Engineer: The target is a DUF3848 domain-containing protein from Eubacteriales, possibly just one domain of it: MTKQQMKVVAQAEHEMFCLRDLLEGSVPAKVMNRAYEYVIKQDLLSVLRETPLTHQQLSVLTPQRRPLDFLYRLWLKTEYSHIDALRSAVRRETRRIYLKRQTEAFRKEHPMG

The starting minibinder is: SRMTPPELRRSIHALKAYAAEMLEAIDFLQNSELAFFVRRAERRGASGAISQAEAEREIARLREGYGVVIGILERVYRAAVRQIQRNRAALQ

A model of the two together, with the target as the first chain:
């Protein structure tokens, strides 16, 4: 791993330590609301440790005070794009299940002979 | 300064409500959020969108990361339970 990438990783490691410390001092609702962020940033840190980056890629990251937060915001844009289709599927399937349950309840109250 | 019996009882009520919030948060993270992402990784592995090995690694990372967050809540939960026990002992 290059010296430049080692500096980015060190900054990301510090950022992750600060996030962990923040969560340990947070109320349960805040911990719950930021759990996904913590998990994704942990994955992003692993990527930075394990995946060699080019000089061009590193030039984007070296100025960032919070490189994991920078990458997390980019991840949210990508995940949001993919997740729109999933969200639509969830809405359709929960609606379908709800209507099925309403139909079953009606049949129990008005049994066919 | 020491708490009076009414103050101890109020603290116990508040701590019980707080402990219940902890358990609800832990349950949601484990049985809704983590479970959702694990099932998604499994489906992606089964469909070929990622390899089975990649799916297994993703699931391991999910369990580890959510385990850290859940562990924070569990420690706070246990601290609340211990304080309830101390307050009850002080009422004797």
């Amino acid at each position: 791993m290059t010296k430049q990438q080692m500096k980015v990783v060190a900054q990301a490691e510090h950022e992750m330590f600060c996030l962990r410390d923040l969560l340990e001092g947070s109320v349960p609702a805040k911990v719950m609301n930021r759990a996904y962020e913590y998990v994704i940033k942990q994955d992003l840190l692993s990527v930075l440790r394990e995946t060699p980056l080019t000089h061009q890629q590193l030039s984007v990251l070296t100025p960032q005070r919070r490189p994991l937060d920078f990458l997390y915001r980019l991840w949210l844009k990508t995940e949001y794009s993919h997740i729109d289709a999933l969200r639509s599927a969830v809405r359709r399937e929960t609606r379908r299940i709800y209507l099925k349950r309403q139909t079953e309840a009606f049949r129990k109250e008005h049994p066919m002979g | 300064s020491r708490m009076t019996p009414p103050e101890l009882r109020r603290s116990i009520h508040a701590l019980k409500a707080y402990a219940a919030e902890m358990l609800e948060a832990i349950d949601f993270l484990q049985n809704s959020e983590l479970a959702f992402f694990v099932r998604r990784a499994e489906r992606r592995g089964a469909s070929g969108a990622i390899s089975q090995a990649e799916a297994e690694r993703e699931i391991a990372r999910l369990r580890e990361g959510y385990g850290v967050v859940i562990g924070i809540l569990e420690r706070v939960y246990r601290a609340a339970v211990r304080q309830i026990q101390r307050n009850r002992a002080a009422l004797q």

Analyst: All structures and outcomes here are computed, not measured, so real binding may differ.

Engineer: The first candidate is L29M. In the binder's first helix, L29 rests against target M32 and A35. What does methionine do there?

Analyst: Predicted binding is greatly reduced, and the binder can no longer be placed reliably on the target. Leucine's compact, branched shape may fit this spot better than a longer, more flexible chain.

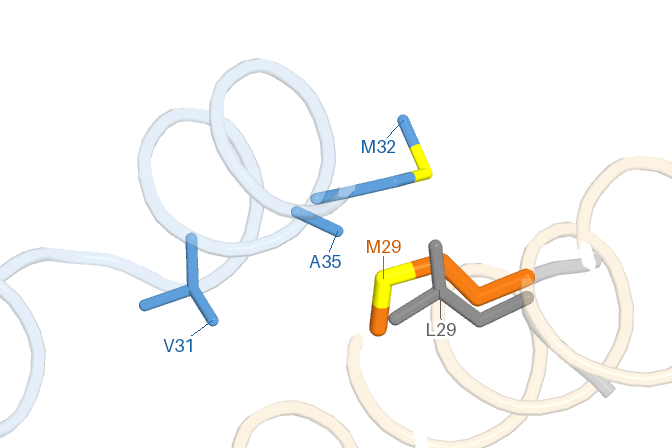
L29M is overlaid on the earlier pose near target V31, M32 and A35, with the old side chain gray, the new one orange and target residues blue. Here and below, any dashes link polar atoms that lie close in one sampled model; the discussion ignores those that don't recur across predictions.

Engineer: What about G65R in the second helix? The glycine only grazes target Y38, V39 and Q42.

Analyst: It is expected to hurt. The arginine meets target V39 and Q42, makes a salt bridge with D43 and hydrogen-bonds to S46. The binder also shifts, bringing its F28 against target V90. These added contacts don't explain the decline.

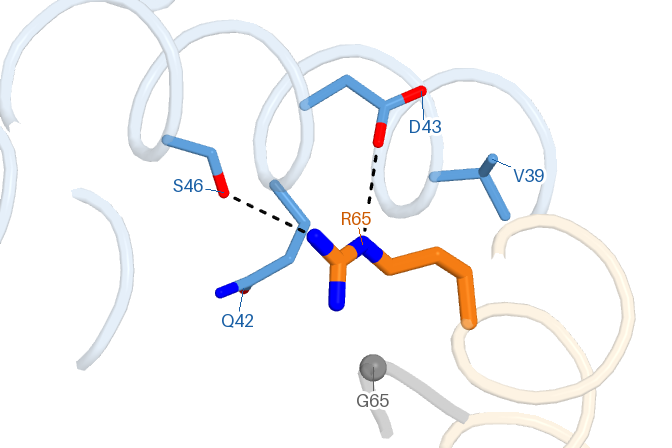
G65R is shown with target V39, Q42, D43 and S46.

Engineer: And Y18R with L62V? Binder Y18, in the first helix, lies against target P28, while L62, in the second, brushes target V39.

Analyst: The pair is predicted to be harmful. The pose moves, the arginine hardly reaches target P28, and the valine has no lasting contact. Lost nonpolar packing may matter, but either change could be responsible.

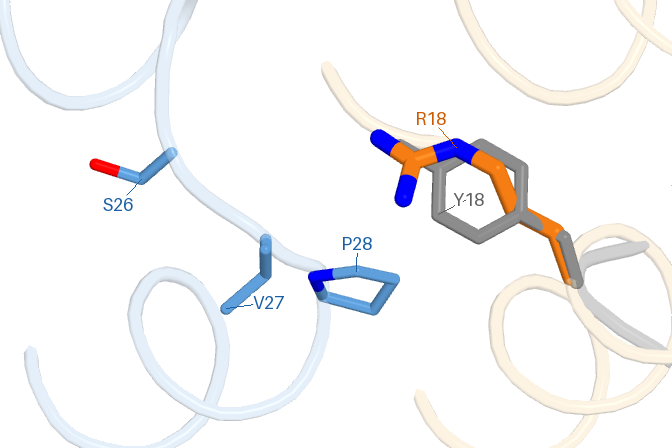
Y18R is shown near target S26, V27 and P28, with the old binder overlaid on the new pose.

Engineer: E64D shortens an acidic side chain in the second helix that just reaches target Q42. Does that matter?

Analyst: Predicted binding is essentially unchanged. Aspartate keeps the charge and the same marginal contact, so length probably matters little here. The starting design remains the best so far.

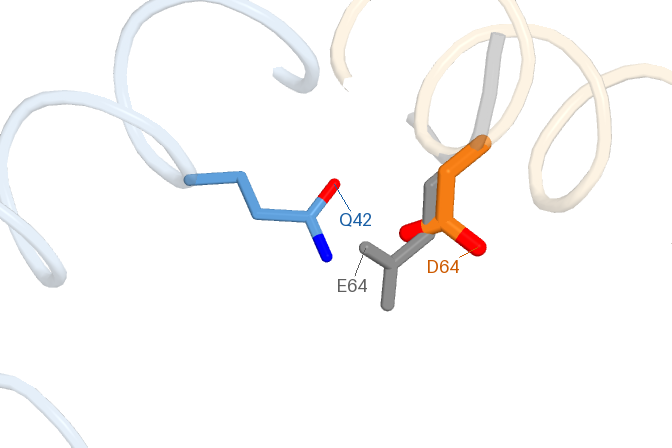
E64D is shown beside target Q42.

Engineer: Next, A25I comes with I72V. Binder A25, in the first helix, touches target M32, and I72, in the second, sits against target L23 and E24.

Analyst: Together they are expected to hurt badly, leaving no dependable pose. Isoleucine might crowd the first site, or valine might fall short at the second, but this candidate can't separate the two.

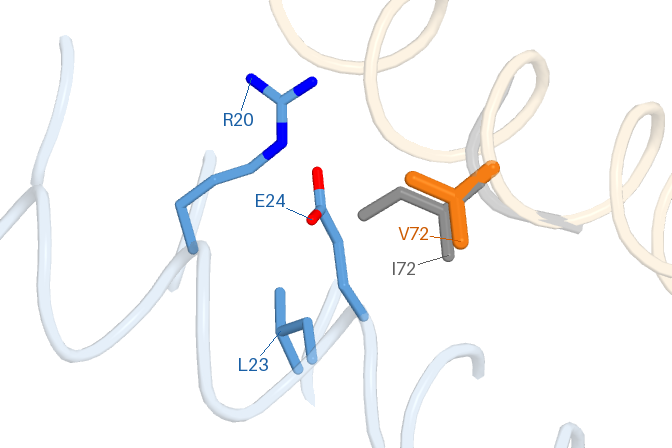
I72V is overlaid on the earlier pose near target R20, L23 and E24.

Engineer: How does Y66F with I72L fare? Both lie in the second helix, where Y66 covers target A35 and V39, and I72 meets target L23 and E24.

Analyst: Predicted binding is sharply reduced, and the binder's placement becomes uncertain. One change removes a hydroxyl and the other moves a branch point, which suggests that at least one site is sensitive to fine detail.

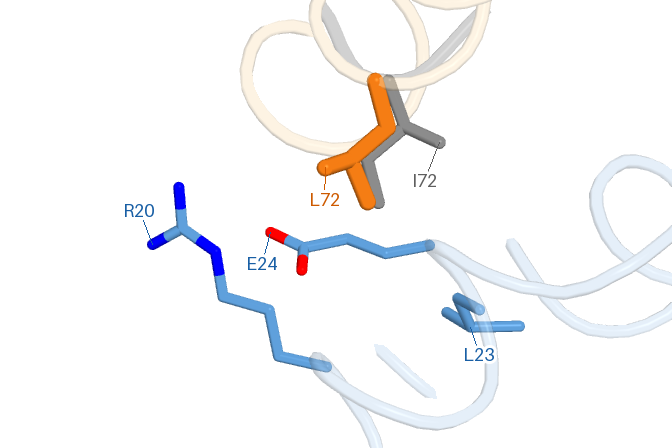
I72L is shown with target R20, L23 and E24.

Engineer: What about L62I alone, where the leucine makes only glancing contact with target V39?

Analyst: That is predicted to be harmful. Isoleucine has no consistent contact with the target. Its branch next to the backbone may suit this helical position less well than leucine's shape does.

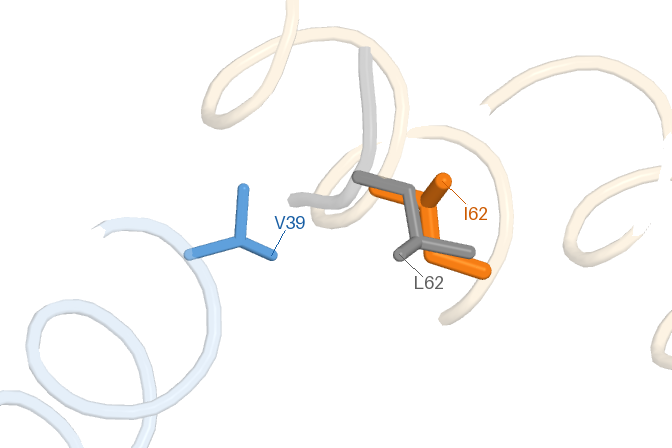
L62I is shown beside target V39.

Engineer: And L62H, which puts a polar ring in place of that leucine at the edge of target V39?

Analyst: Predicted binding is reduced. Histidine settles against target V39 and hydrogen-bonds to D43, while the backbone of binder G65 bonds to target Q42. The contacts don't account for the result; perhaps leucine helps support the binder's own fold.

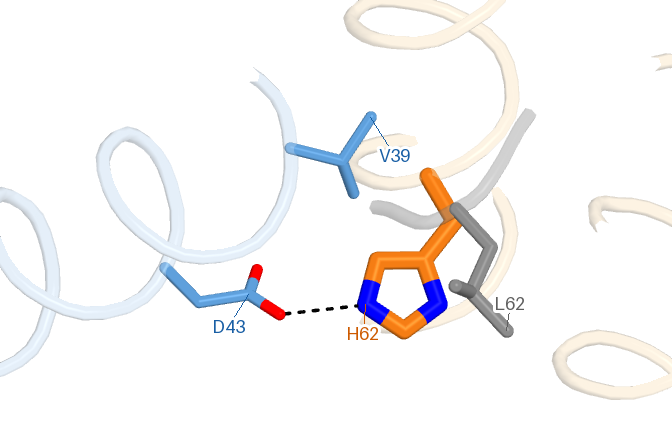
L62H is shown with target V39 and D43.

Engineer: Y18T swaps the ring resting on target P28 for a small polar side chain. What follows?

Analyst: It is predicted to be harmless, though it isn't carried forward. The binder shifts, and threonine makes no stable contact, so the ring's packing seems dispensable.

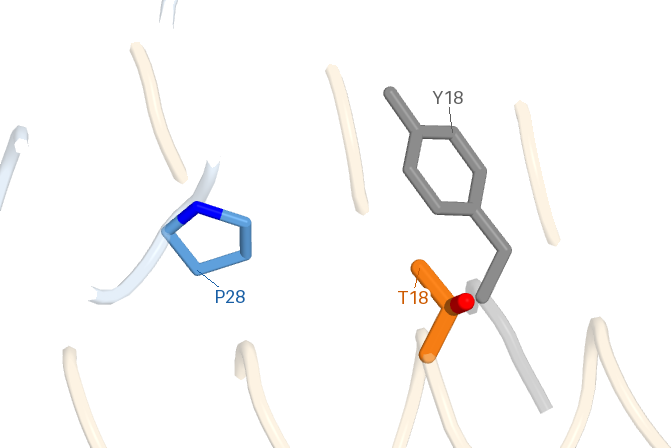
Y18T is shown beside target P28.

Engineer: Now take L62S with Y66Q. The leucine skims target V39, and the tyrosine lies over target A35 and V39.

Analyst: This candidate is expected to hurt severely, and no trustworthy pose emerges. Two smaller, polar side chains probably leave nonpolar surface poorly covered, though their separate shares are unknown.

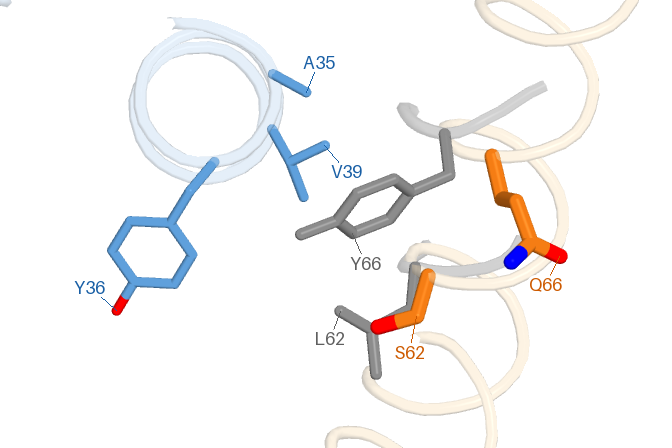
Y66Q and L62S are overlaid on the earlier pose near target A35, Y36 and V39.

Engineer: Y66W enlarges the ring that contacts target A35 and V39. How does that compare?

Analyst: It reduces predicted binding. Tryptophan keeps both contacts and adds target Y36, but the binder moves. Accommodating the larger ring may compromise the fit elsewhere.

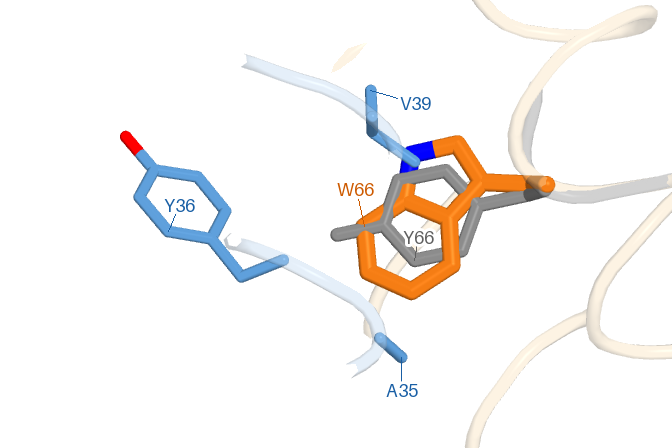
Y66W is shown with target A35, Y36 and V39.

Engineer: What about A20R in the first helix with V76K in the second? Neither original residue is in regular contact with the target.

Analyst: Predicted binding is greatly improved, and this becomes the best design so far, with both changes carried forward. In a shifted pose, binder K76 leans on target E24 and hydrogen-bonds to the backbone of E24 and S26, where a helix gives way to a loop. Exposed carbonyl oxygens at a helix end suit lysine's positive tip. Binder R20 has no persistent target contact, so the lysine is the likelier contributor, but neither change is tested alone.

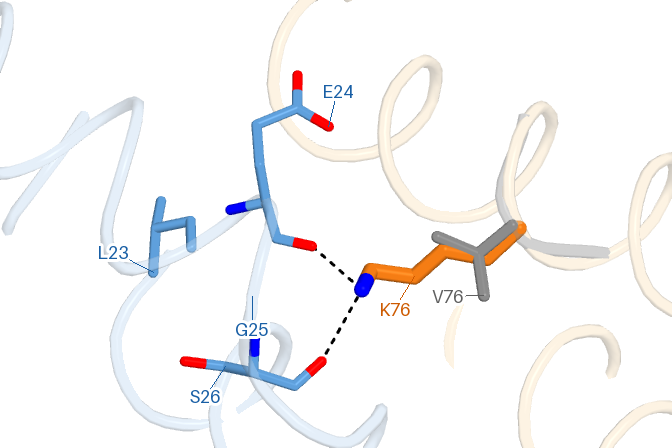
V76K is shown near target L23, E24, G25 and S26, with the old binder overlaid on the new pose.

Engineer: On that design, Y66H comes with K76R. The tyrosine touches target A35 and V39, and the lysine bonds to the backbone of target E24 and S26.

Analyst: The combination is predicted to be very harmful. Arginine keeps those bonds and adds one to the backbone of target L23, while histidine retains only target V39. Elsewhere, binder E33 bonds to the backbone of target Y36 and binder R61 gains packing against target D43, but binder V68 loses target R20 and binder I72 loses target L23. The lost packing may outweigh the gains, though neither change can be singled out.

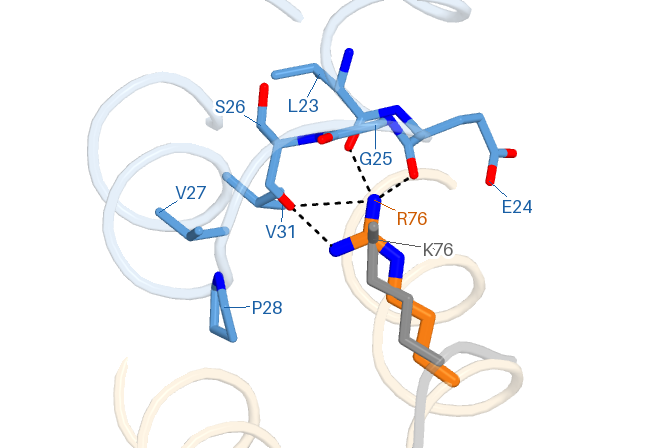
K76R is shown with target L23, E24, G25, S26, V27, P28 and V31.

Engineer: How does G65R fare on the best design so far, where the glycine lightly contacts target Y38 and V39?

Analyst: This time predicted binding is about unchanged, and glycine stays. Arginine again reaches target V39, Q42, D43 and S46, while binder Y66 loses target A35. In neither design do the added contacts pay off, possibly because fixing a long, charged side chain in place has its own cost.

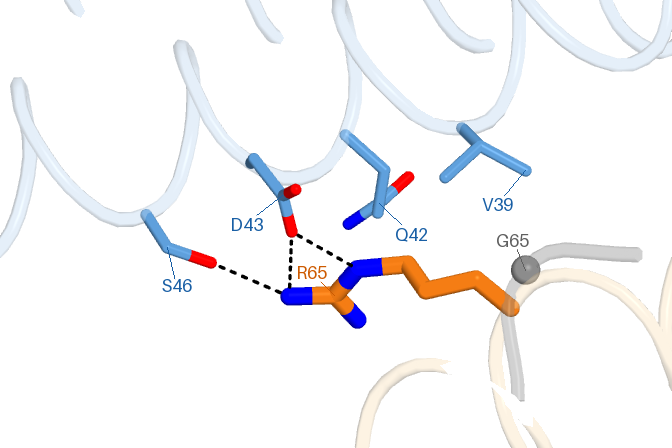
G65R is shown among target V39, Q42, D43 and S46.

Engineer: And A25V, at the alanine that meets target M32?

Analyst: That change is predicted to be harmless but is not kept. Valine touches target P28 as well as M32, while binder Y66 slips off target A35. The gain and loss may roughly cancel.

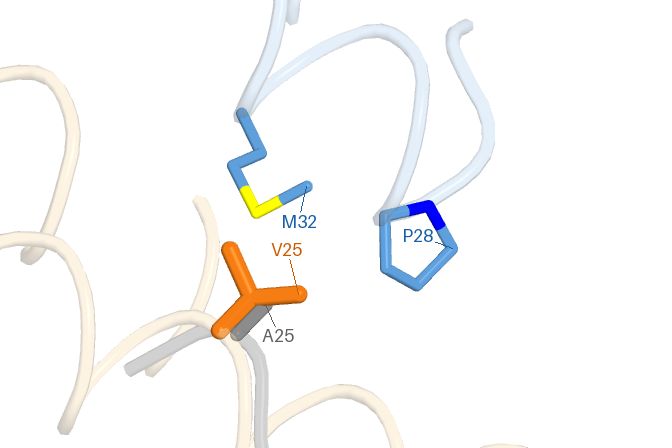
A25V is shown with target P28 and M32.

Engineer: M22S replaces a methionine in the first helix that lies against target P28. What happens?

Analyst: It is expected to help, and it joins the best design so far. Serine still touches target P28, and the pose adjusts. A shorter side chain may let the helix seat more comfortably against the rigid proline.

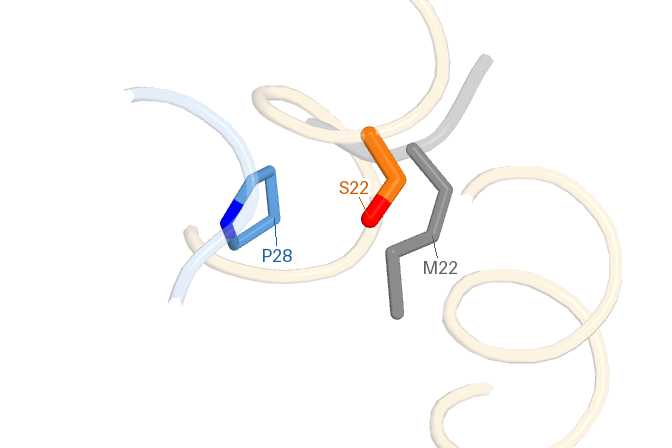
M22S is shown beside target P28.

Engineer: What about I72R? In this design the isoleucine contacts target R20, L23 and E24.

Analyst: Predicted binding is reduced. Arginine forms a salt bridge with target E24, but gives up the packing and sits near the like charge of target R20. As the pose shifts, binder Y18 meets target V27 and binder K76 bonds to the backbone of target L23, while binder V68 and R75 part from target R20. Repulsion and lost packing probably outweigh the salt bridge.

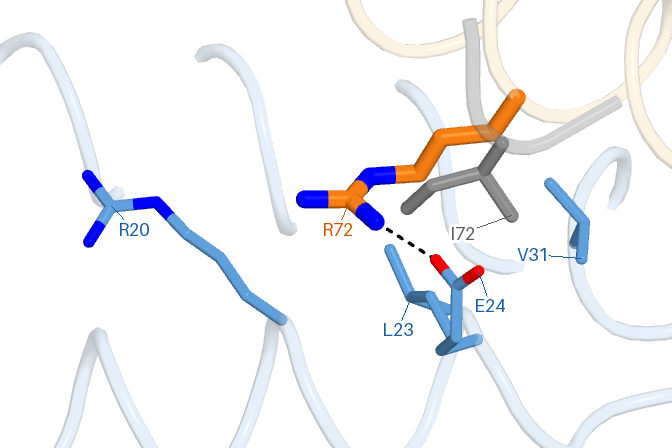
I72R is shown with target R20, L23, E24 and V31.

Engineer: Which design is best overall?

Analyst: The one carrying A20R, M22S and V76K. Its interface is modelled with confidence, and its predicted binding is much improved over the start. Its sequence is: SRMTPPELRRSIHALKAYARESLEAIDFLQNSELAFFVRRAERRGASGAISQAEAEREIARLREGYGVVIGILERKYRAAVRQIQRNRAALQ

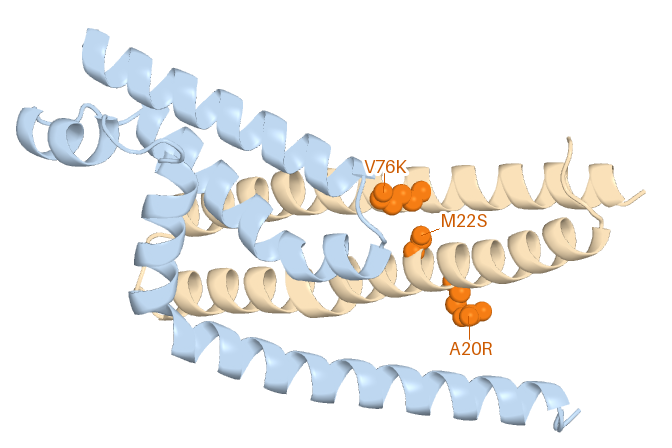
The final complex is shown with the target pale blue, the binder pale orange and side chains that differ from the start as orange spheres.

Engineer: So what does this target want from a binder?

Analyst: The predictions favor a closely fitted, mostly nonpolar face. Binder A25, F28, L29, Y66, V68, V69 and L73 cover the target stretch from P28 to V39, while binder F36 and F37 reach target Y36, L86 and A89. Leucine is preferred at binder position 29, tyrosine at 66 and isoleucine at 72, against target L23, although several alternatives at 66 and 72 appear only in pairs. Leucine is also favored at 62, despite its scant contact.

Around that face, binder R61 and R75 pair with target D43 and E24. The predictions favor a small serine at binder position 22 and a lysine at 76 to meet the target backbone, with the caveat that the lysine arrives together with A20R. Binder positions 18, 25 and 64 tolerate threonine, valine and aspartate, respectively.

They argue against methionine at binder position 29, a larger ring at 66 and a positive charge at 72. Extra polar contacts from positions 62 or 65 to target D43 bring no predicted benefit, so preserving the fit appears to matter more than adding contacts.